Reading a computed minibinder interface on a lipocalin-like protein from Dysgonomonas

A binder for this site had to satisfy two kinds of surface at once. The target, a lipocalin-like domain-containing protein from Dysgonomonas, offered greasy side chains at Phe100, Met112, Met114, Phe124 and Ala125. Beside them lay a polar, charged stretch running through Asn116, Asp117, Asp120, Lys121 and Asn123. Nonpolar groups were needed for the first, and hydrogen bonds and matched charges for the second.

The target sequence was: MNTKDLLLIATIVFTMILGCTPKNNTQEAKVNGWYFVDFKAPDSIGEIIVSIKDFDSLKFESWKVTNIDGVDSVYVINGKVKPSKMKVYGDATRKSIGKFIVFLYNGQKICMPMLNDRIDKGNFAISSQALSSNKDKMLEMYESLKEEID

The starting minibinder, 67 residues long, was: QNNFDMTEEQFEELAKLQKEVTKKLKKKDPDSEKEIVLLQNMNSAGEAPETYEERRKELKILLKKLD

The two are predicted to dock like this:
């Protein structure tokens, strides 16, 4: 069994288990991007790591999950930072080992992955338990982010 | 306001398991960064306590399969 198959199975189960969206109201217009998490700040959002302008590519991915109740789909936005920002992103993820970073979209915290390894090639994923089963919201976010890059 | 539904102990246990899975993934395939990124999203902050046990079980299954 391929390691990618194992992670896909785990991801599928994860997104089907519980829908819970963190509630945050930010009144500031912050650029879309990845930020350090700072729990001392009122919104837990620290300094920016990379903004949407630093993204090289985004890919909207879907795959099917067969379960007892039928066939479900899971949606993820996979992306990569520009080569010129790979060092910045790598250094930031290294500093965040044992901690979190957060993806901000239109003032909302979308996901806060727990870092356990430095990410050297600039890959990231945007997905959350609450959103990854909602195609319309994920696609809307993808199209908006894609347009902002272009 | 705290958006975390897990205790510090629960987070620490998941972090340990995630770290072990990451090490095994890198040993099996040095080019596993996308898998590591997806694994990191599994343990996003703000998850309900019920998801802790399910994630713990999933991570342990992954560890066993990555032997």
């Amino acid at each position: 069994m391929n390691t990618k198959d194992l992670l896909l199975i785990a991801t599928i189960v994860f997104t089907m288990i519980l829908g819970c969206t963190p509630k945050n109201n930010t009144q500031e217009a912050k650029v879309n991007g990845w930020y350090f998490v700072d729990f001392k700040a009122p919104d837990s959002i620290g300094e920016i790591i990379v903004s949407i302008k630093d993204f090289d590519s985004l890919k909207f991915e879907s795959w099917k999950v067969t379960n007892i109740d039928g066939v479900d789909s899971v949606y993820v936005i996979n992306g990569k930072v520009k080569p010129s920002k790979m060092k910045v992103y790598g250094d930031a993820t290294r500093k965040s080992i044992g901690k979190f970073i957060v993806f901000l979209y239109n003032g909302q915290k979308i996901c806060m992955p727990m870092l356990n390894d430095r990410i050297d090639k600039g890959n990231f994923a945007i997905s959350s338990q609450a959103l990854s089963s909602n195609k319309d919201k994920m696609l809307e976010m993808y199209e908006s982010l894609k347009e902002e890059i272009d | 306001q705290n958006n975390f539904d897990m205790t510090e102990e629960q987070f620490e246990e998941l972090a340990k398991l995630q770290k072990e899975v990451t090490k095994k993934l890198k040993k099996k395939d040095p080019d596993s960064e996308k898998e590591i990124v997806l694994l990191q999203n599994m343990n996003s902050a703000g998850e309900a306590p019920e998801t802790y046990e399910e994630r713990r079980k999933e991570l342990k299954i992954l560890l066993k399969k990555l032997d």

In its modelled pose, the binder's first helix crossed Met114, Asn116 and Asp117, its second helix ran along Lys121 to Ala125, and the loop after that helix reached Met112. Every structure and every verdict here is a prediction model's view of the interface, not a lab result. Each variant was compared with the reference, meaning the best design so far, and replaced it only if predicted to be better.

1. The first variant combined p.Lys19Glu, in helix 1, with p.Glu54Pro, in helix 3. Lys19 only grazed the target's Asn116, and Glu54 had no steady contact. The predicted annotation for the pair was affinity-neutral, so the reference stayed. Glu19 still only grazed Asn116, and Pro54 lightly touched the target's Phe14. Reversing a charge probably mattered little where the side chain had so slight a role.

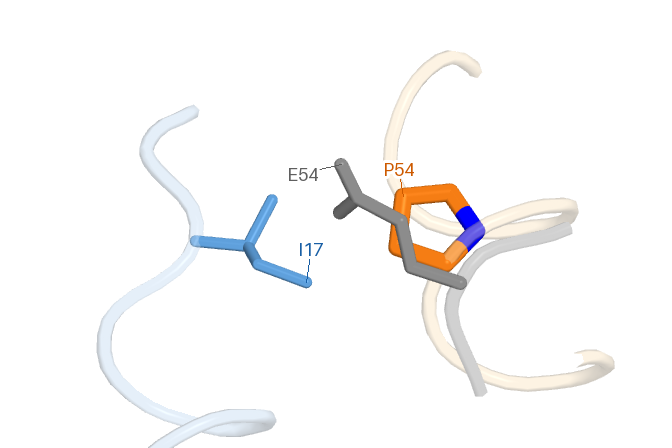
Close-up of p.Glu54Pro near the target's Ile17, with the old side chain in gray, the new one in orange and the target in blue. Dashes in these pictures mark polar contacts in a single prediction; the discussion ignores those that don't recur across predictions.

2. Next came p.Asp31Asn, in the loop between helices 1 and 2, and p.Arg55Asn, in helix 3. Asp31 formed a salt bridge with the target's Lys121, while Arg55 just reached Gln129. What the pair produced, where the target was concerned, was essentially unaltered predicted binding, and the reference stood. Asn31 hydrogen-bonded to Lys121, Asn55 had no steady contact, and the pose shifted. The new hydrogen bond may have made up for the lost charge pairing.

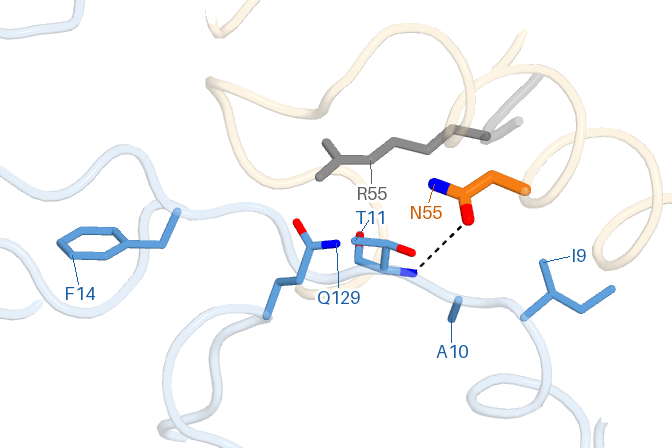
Close-up of p.Arg55Asn, with the target's Ile9, Ala10, Thr11, Phe14 and Gln129.

3. This variant carried p.Ala15Leu, in helix 1, and p.Glu47Asp, in the loop after helix 2. Ala15 packed against the target's Met114, and Glu47 against Gln129. In our computational screen, the pair was predicted to strengthen binding, and both mutations entered the reference. Leu15 packed against Gly98, Met114 and Asn116, and Lys19 now packed on Asn116 too, whereas Asp47 lost steady contact. A larger nonpolar side chain plausibly covered more of the surface around Met114, though the two mutations were not separated.

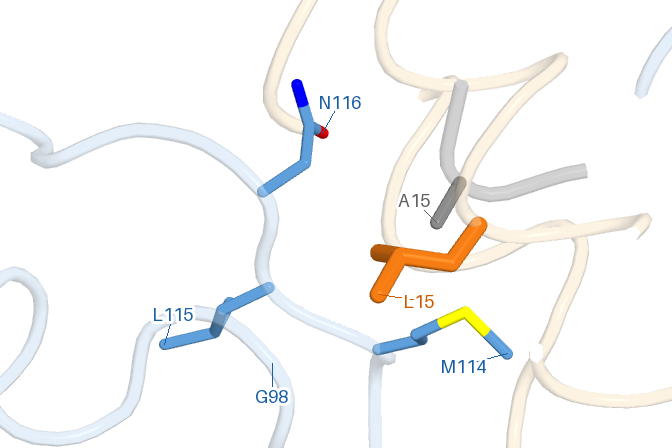
Close-up of p.Ala15Leu, with the target's Gly98, Met114, Leu115 and Asn116.

4. Here p.Asn3Ile, in the N-terminal loop, joined p.Gln18Arg, in helix 1. Asn3 packed on the target's Pro42. The Gln18 side chain hydrogen-bonded to the backbone of Met114 and to Asn116, and packed on Asn116. The variant's predicted grip on the target loosened, and the reference was kept. Arg18 still packed on Met114 and Asn116 but without those hydrogen bonds, and Ile3 had no steady contact. Leu15 also lost Met114, and Thr22 its hydrogen bond to Asn116. The missing hydrogen bonds are a likely cause, but the pair cannot be split.

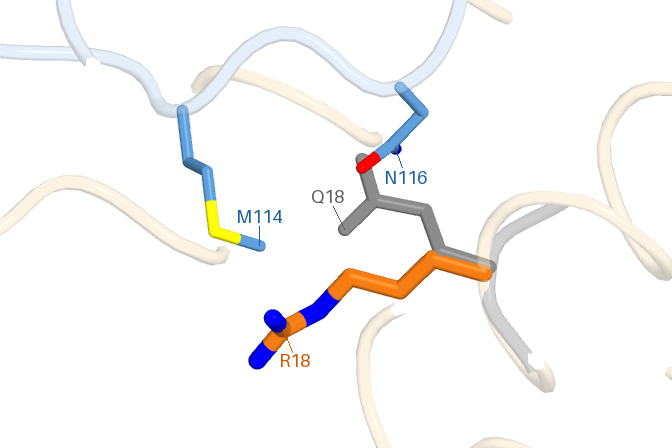
Close-up of p.Gln18Arg with the old binder laid onto the new pose, showing the target's Met114 and Asn116.

5. The mutations were p.Glu35Lys, in helix 2, and p.Ala48Val, in the loop before helix 3. Neither original residue held a steady target contact. Judged against the reference, the variant's predicted hold was neither firmer nor looser, and nothing was adopted. Lys35 remained without contact and Val48 merely brushed the target's Gln129, although the pose shifted and Phe11 gained packing on Gly98. Both positions probably lay too far out for the new charge or the added bulk to count.

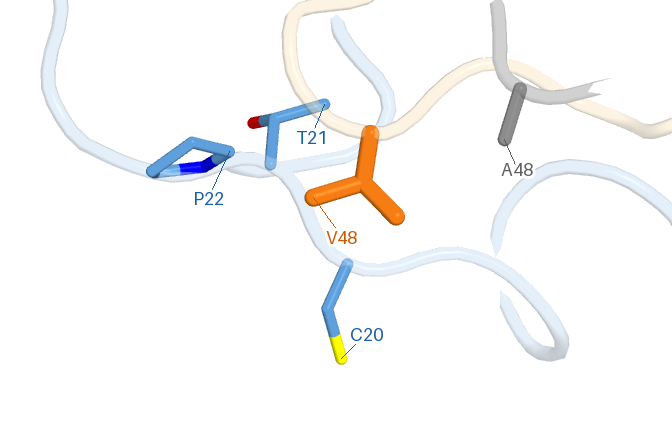
Close-up of p.Ala48Val with the old binder laid onto the new pose, showing the target's Cys20, Thr21 and Pro22.

6. This variant paired p.Lys19Gln, in helix 1, with p.Val37Ala, in helix 2. Lys19 packed on the target's Asn116, and Val37 on Ile119, Asn123, Phe124 and Ala125. Regarding the target, the variant was predicted to be about as good a binder as the reference, which stayed. Gln19 kept Asn116, while Ala37 kept only Phe124. In the shifted pose, Leu38 gained Val76 and Asn41 gained packing on Cys111, but Asn41 lost its hydrogen bond to Ser127. The new packing may have offset what the smaller alanine gave up.

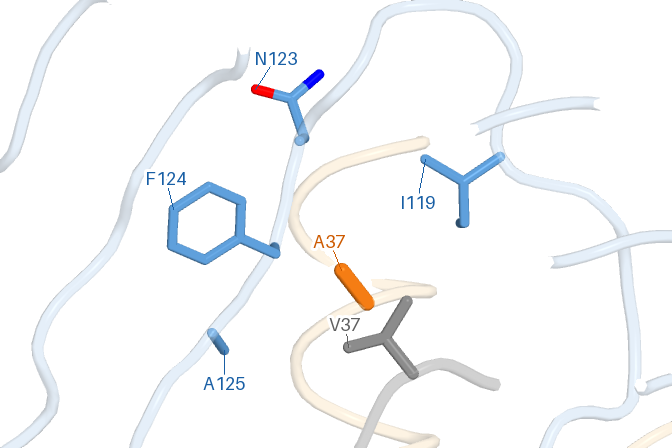
Close-up of p.Val37Ala, with the target's Ile119, Asn123, Phe124 and Ala125.

7. Next were p.Lys28Glu, at the end of helix 1, and p.Thr51Ser, in the loop before helix 3. Lys28 had no steady target contact, and Thr51 only skimmed Met16. The predicted annotation was again affinity-neutral, leaving the reference in place. Glu28 grazed the target's Met1, Ser51 touched nothing steadily, and Phe11 gained Gly98 as the pose shifted. With so little contact before or after, neither side chain seems to have had much to contribute.

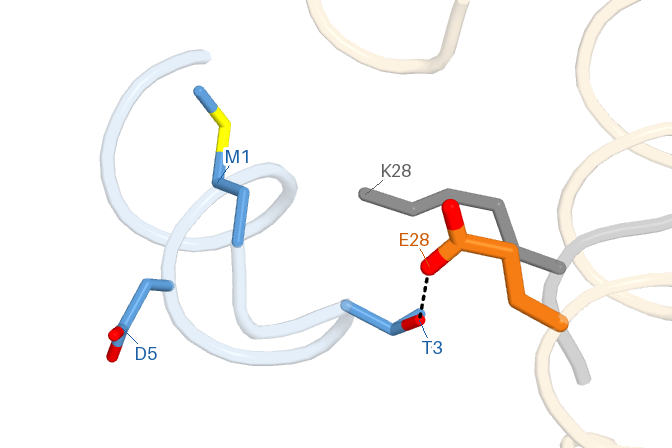
Close-up of p.Lys28Glu, with the target's Met1, Thr3 and Asp5.

8. Both mutations here were in loops: p.Phe4His near the N-terminus and p.Gly46Ser after helix 2. Phe4 packed on the target's Phe100, and Gly46 made no steady contact. What the pair produced was roughly unaltered predicted binding, and the reference was unchanged. His4 lost Phe100, but Ser46 packed on Met112 and Phe11 added Gly98. Those gains may have balanced the loss of one aromatic contact.

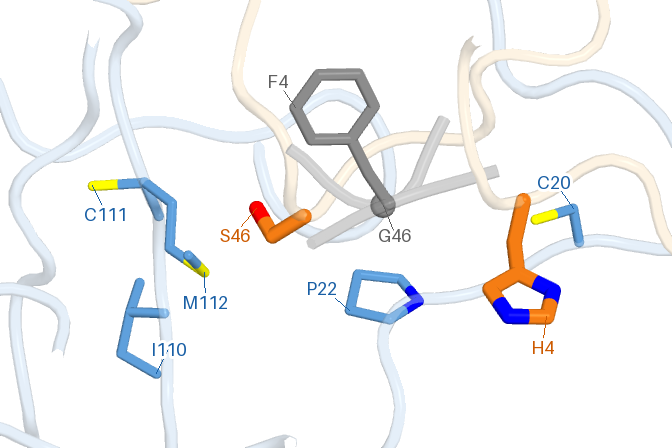
Close-up of p.Phe4His and p.Gly46Ser with the old binder laid onto the new pose, showing the target's Cys20, Pro22, Ile110, Cys111 and Met112.

9. In this variant, p.Thr22Asn, in helix 1, came with p.Gly46Glu, in the loop after helix 2. Thr22 hydrogen-bonded to the target's Asn116 and packed on Asp117, while Gly46 had no steady contact. In our computational screen, the pair was predicted to weaken binding, so the reference stood. Asn22 kept the hydrogen bond but not the packing on Asp117. Glu46 packed on Lys109 and Cys111, yet Gln18 lost its hydrogen bond to the backbone of Met114. That loss may have outweighed the added contacts, though which mutation caused it is unclear.

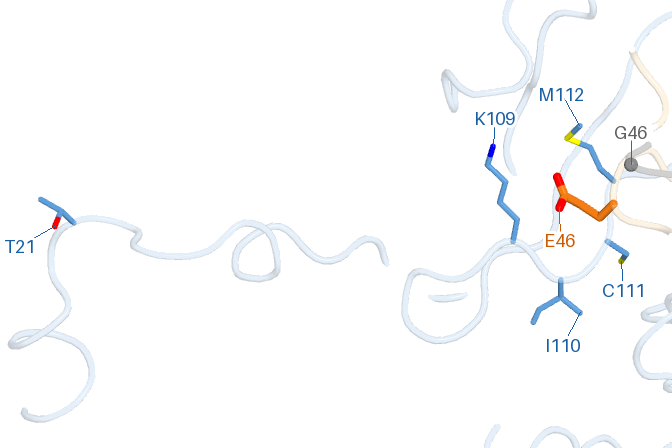
Close-up of p.Gly46Glu, with the target's Thr21, Lys109, Ile110, Cys111 and Met112.

10. Here p.Met42Arg, at the end of helix 2, was combined with p.Ser44Trp, in the following loop. Met42 had no steady contact, and the Ser44 side chain hydrogen-bonded to the backbone of the target's Met112. The variant's predicted grip neither tightened nor loosened appreciably, and the reference remained. Trp44 packed on Phe100, Met112 and Met114, and Arg42 brushed Thr11, Met112 and Pro113. Meanwhile Glu33 lost hydrogen bonds to the backbone of Gly122 and Asn123. Broad aromatic packing was probably paid for with polar contacts elsewhere.

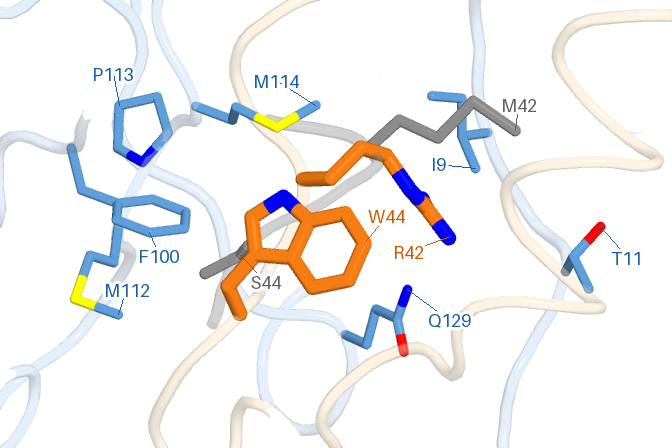
Close-up of p.Ser44Trp and p.Met42Arg, with the target's Ile9, Thr11, Phe100, Met112, Pro113, Met114 and Gln129.

11. Two helix 1 positions changed: p.Leu15Ala and p.Thr22Leu. Leu15 packed on the target's Gly98, Met114 and Asn116, and Thr22 hydrogen-bonded to Asn116 and packed on Asp117. Judged against the reference, the variant's predicted hold was far looser, and the reference was retained. The model did not settle on a trustworthy arrangement, so no new contacts can be read. Alanine was the starting residue at position 15 and had given a readable pose there, so it seems unlikely to explain the collapse alone. Leucine at 22 cannot hydrogen-bond through its side chain, but its own effect was never isolated.

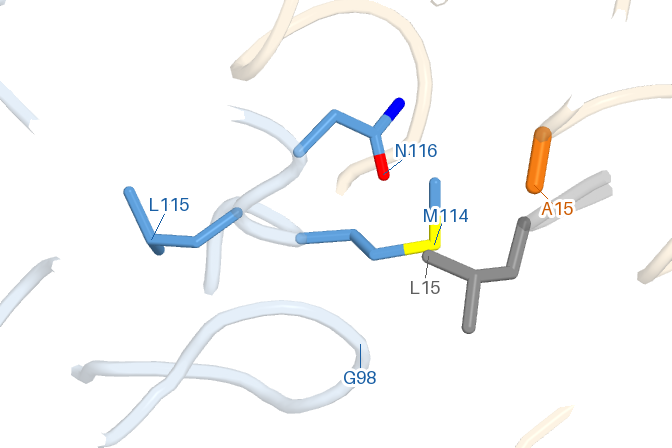
Close-up of p.Leu15Ala, with the target's Gly98, Met114, Leu115 and Asn116.

12. The helix 2 mutations were p.Glu33Leu and p.Leu38Phe. Glu33 packed on the target's Ile119, Lys121 and Asn123, and its side chain hydrogen-bonded to Asn123 and to the backbone of residues 120 to 123. Leu38 only grazed Asn78 and Ala125. Regarding the target, the variant was predicted to be a far worse binder than the reference, which stayed. Phe38 packed on Trp63, Val74 and Val76, but Leu33 kept only packing on Lys121 and Asn123. The Asp31 salt bridge with Lys121 also vanished. Replacing an acid with a greasy side chain in this polar stretch is the likeliest problem, although Phe38 may have contributed.

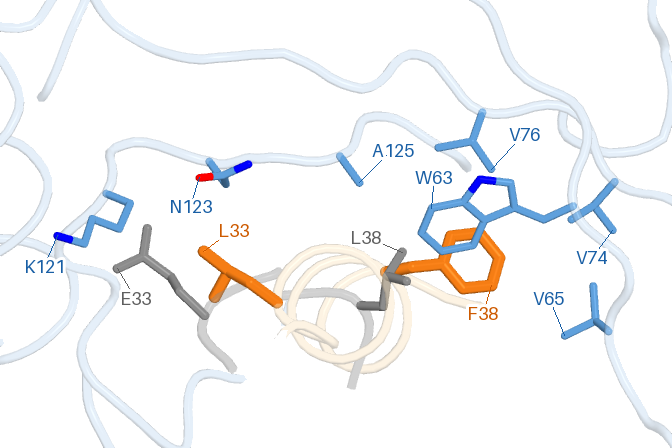
Close-up of p.Glu33Leu and p.Leu38Phe, with the target's Trp63, Val65, Val74, Val76, Lys121, Asn123 and Ala125.

13. This variant held p.Lys34Asn, in helix 2, and p.Ala45Gly, in the loop after it. Lys34 packed on the target's Asn123. Ala45 packed on Phe100 and Met112 and shared a backbone-to-backbone hydrogen bond with Met112. The predicted annotation was affinity-neutral, and the reference did not change. Asn34 only grazed Asn123, and Gly45 lost its packing but kept the backbone hydrogen bond. Retaining that bond may have limited the cost of trimming the side chain.

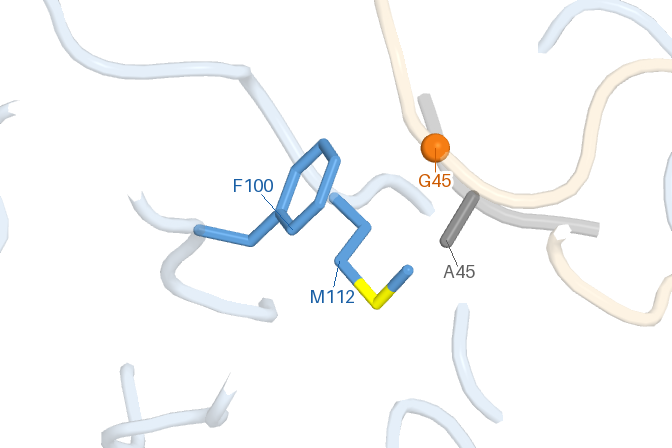
Close-up of p.Ala45Gly, with the target's Phe100 and Met112.

14. Two neighbors in helix 2 changed, p.Lys34Arg and p.Glu35Asn. Lys34 packed on the target's Asn123, and Glu35 made no steady contact. What they produced was much the same predicted binding, so the reference persisted. Arg34 packed on Asn78 and Asn123 and hydrogen-bonded to Asn123 and to the backbone of Gly79 and Phe124, while Asn35 brushed Asp5 and Leu6. The contacts do not explain why so many additions brought no predicted gain.

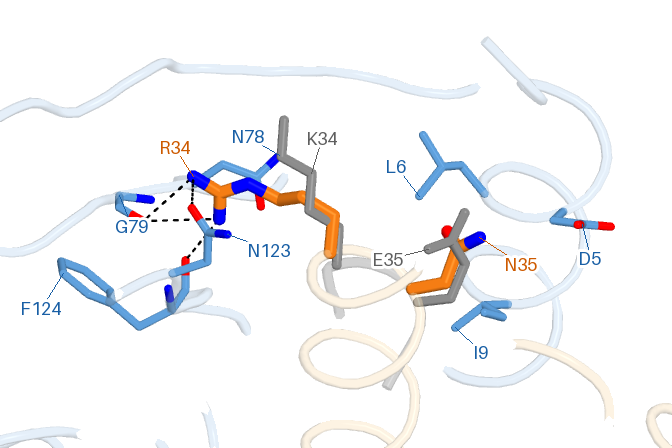
Close-up of p.Lys34Arg and p.Glu35Asn, with the target's Asp5, Leu6, Ile9, Asn78, Gly79, Asn123 and Phe124.

15. The next pair was p.Ser44Asp, in the loop after helix 2, and p.Glu58Arg, in helix 3. The Ser44 side chain hydrogen-bonded to the backbone of the target's Met112, and Glu58 had no steady contact. In our computational screen, the variant was predicted to leave binding about the same, and the reference held. Asp44 kept that hydrogen bond and packed on Cys111 and Met112, while Arg58 lightly touched Phe14, Thr15 and Gln129. Serine and aspartate are both small and polar, which may be why they were interchangeable here.

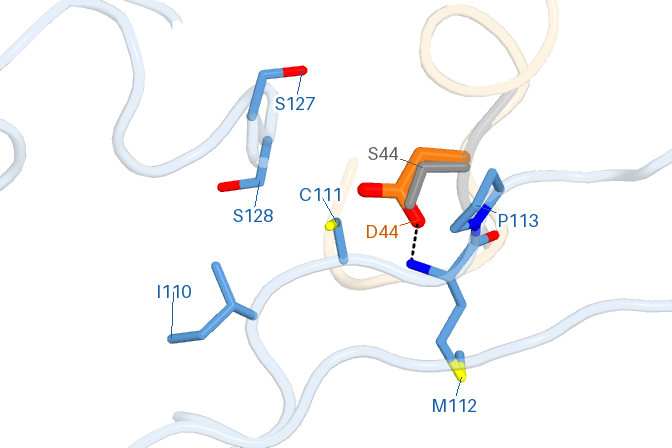
Close-up of p.Ser44Asp, with the target's Ile110, Cys111, Met112, Pro113, Ser127 and Ser128.

16. Here p.Asn2Ile, in the N-terminal loop, accompanied p.Phe11Gln, in helix 1. Asn2 made no steady contact, while Phe11 packed on the target's Phe100 and Met114. The variant's predicted grip was about as tight as before, and the reference stayed. Gln11 still packed on Phe100 and Met114, and Ile2 gained packing on Lys109, Ile110, Cys111 and Met112. Ile2's nonpolar contacts may have compensated for the lost aromatic ring.

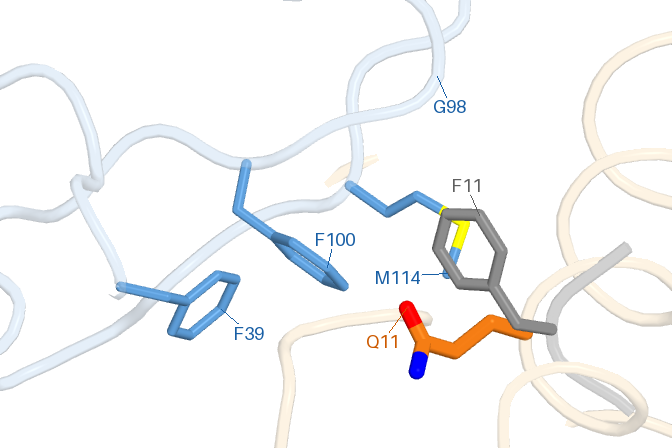
Close-up of p.Phe11Gln, with the target's Phe39, Gly98, Phe100 and Met114.

17. In helix 2, p.Glu35Pro was joined by p.Val37Ala. Glu35 had no steady target contact, and Val37 packed on Ile119, Asn123, Phe124 and Ala125. Judged against the reference, the variant's predicted hold was looser, and neither mutation was kept. Pro35 made no steady contact, Ala37 kept only Phe124, and Leu38 and Asn41 gained Val76 and Cys111. Much the same had followed p.Val37Ala beside p.Lys19Gln, without a clear predicted loss. Suspicion therefore falls on the proline, which fits poorly inside a helix, but it was not tested alone.

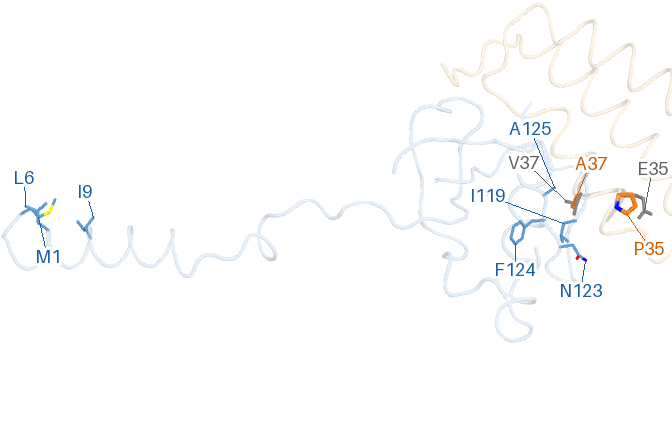
Close-up of p.Val37Ala and p.Glu35Pro, with the target's Met1, Leu6, Ile9, Ile119, Asn123, Phe124 and Ala125.

18. Helix 2 changed again, with p.Glu33Asp and p.Val37Leu. Glu33 packed on the target's Ile119, Lys121 and Asn123 and hydrogen-bonded along residues 120 to 123. Val37 packed on Ile119, Asn123, Phe124 and Ala125. Regarding the target, this was predicted to be a worse binder than the reference, which remained. Asp33 kept only a salt bridge with Lys121, and Leu37 only Asn123 and Phe124. Lys34 moved to pair with Glu61, but near the like-charged Lys59. Aspartate is shorter than glutamate and may not have reached the same partners, although Leu37 could share the blame.

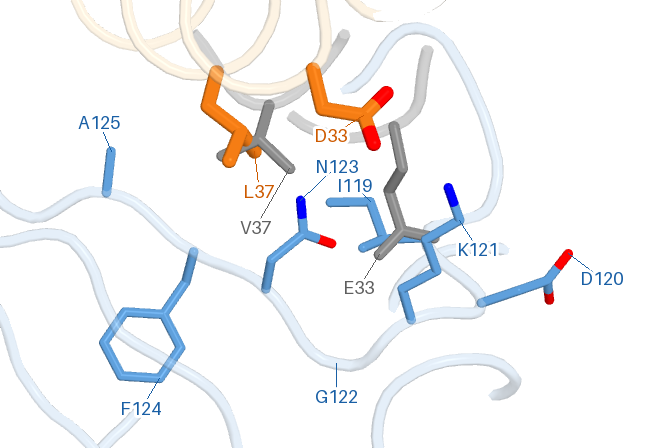
Close-up of p.Glu33Asp and p.Val37Leu, with the target's Ile119, Asp120, Lys121, Gly122, Asn123, Phe124 and Ala125.

19. This variant brought p.Asn3Phe, in the N-terminal loop, and p.Arg55Tyr, in helix 3. Asn3 packed on the target's Pro42, and Arg55 on Met16. The predicted annotation was affinity-enhancing, and both mutations joined the reference. Phe3 packed on Phe100 and Met114, while Tyr55 had no steady contact. Gln40 gained a hydrogen bond to Asn116, though Gln18 lost its own, and Ala45 lost its backbone hydrogen bond with Met112. An aromatic side chain suits that greasy patch, making Phe3 the likelier contributor, but the pair was not separated.

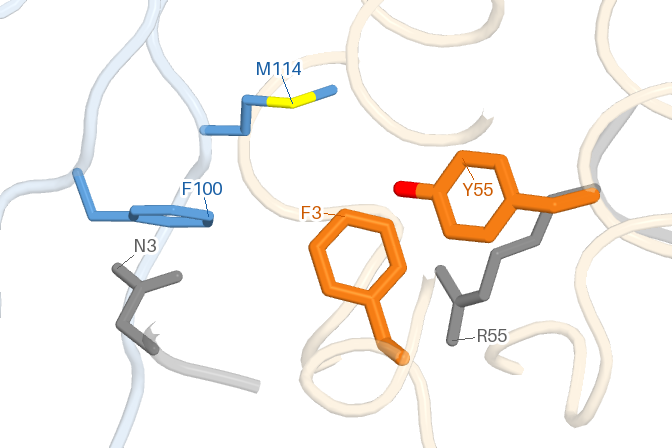
Close-up of p.Asn3Phe with the old binder laid onto the new pose, showing the target's Phe100 and Met114.

That last variant was the overall best, and it was predicted to bind far better than the starting design. It carried p.Asn3Phe, p.Ala15Leu, p.Glu47Asp and p.Arg55Tyr: QNFFDMTEEQFEELLKLQKEVTKKLKKKDPDSEKEIVLLQNMNSAGDAPETYEEYRKELKILLKKLD

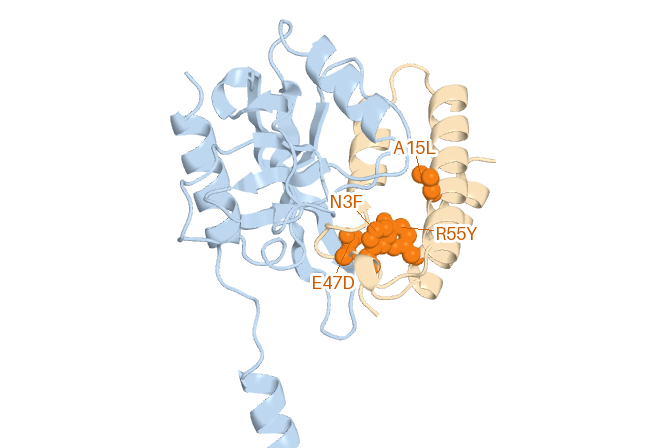
The whole final complex, with the target in pale blue, the binder in pale orange and the side chains that differ from the start as orange spheres.

What did this target want from a binder? Around Phe100, Met112 and Met114, the predictions favored nonpolar side chains from the binder's N-terminal loop and helix 1. Phe3 and Leu15 both arrived in improved variants, each alongside a second mutation. Single aromatics were not strictly required, since variants with His4 or Gln11 held level when other contacts appeared.

The polar stretch called for different chemistry. Glu33 was the clearest position to preserve, because both variants that replaced it were predicted to be worse, and the leucine one far worse, though each carried another change. Gln18 and Thr22, which met Met114, Asn116 and Asp117, also looked best left as small or medium polar residues. Val37 suited the ground between Ile119 and Ala125. Alanine there was tolerated once, and leucine appeared only in a weaker variant. Lys26 and Asp31 faced Asp117 and Lys121 with matching charges, and asparagine could stand in at 31. Gln40 and Asn41 made many hydrogen bonds but were never varied.

Other positions were forgiving. Residue 19 accepted charge or polarity, residue 34 accepted asparagine or arginine, and residue 44 accepted tryptophan or aspartate, all without predicted gain. The predictions advise against a greasy residue at 33, proline within helix 2, and trading Gln18's hydrogen bonds for bulk. They also suggest that extra contacts alone are a poor guide, since several variants gained them and ranked no better.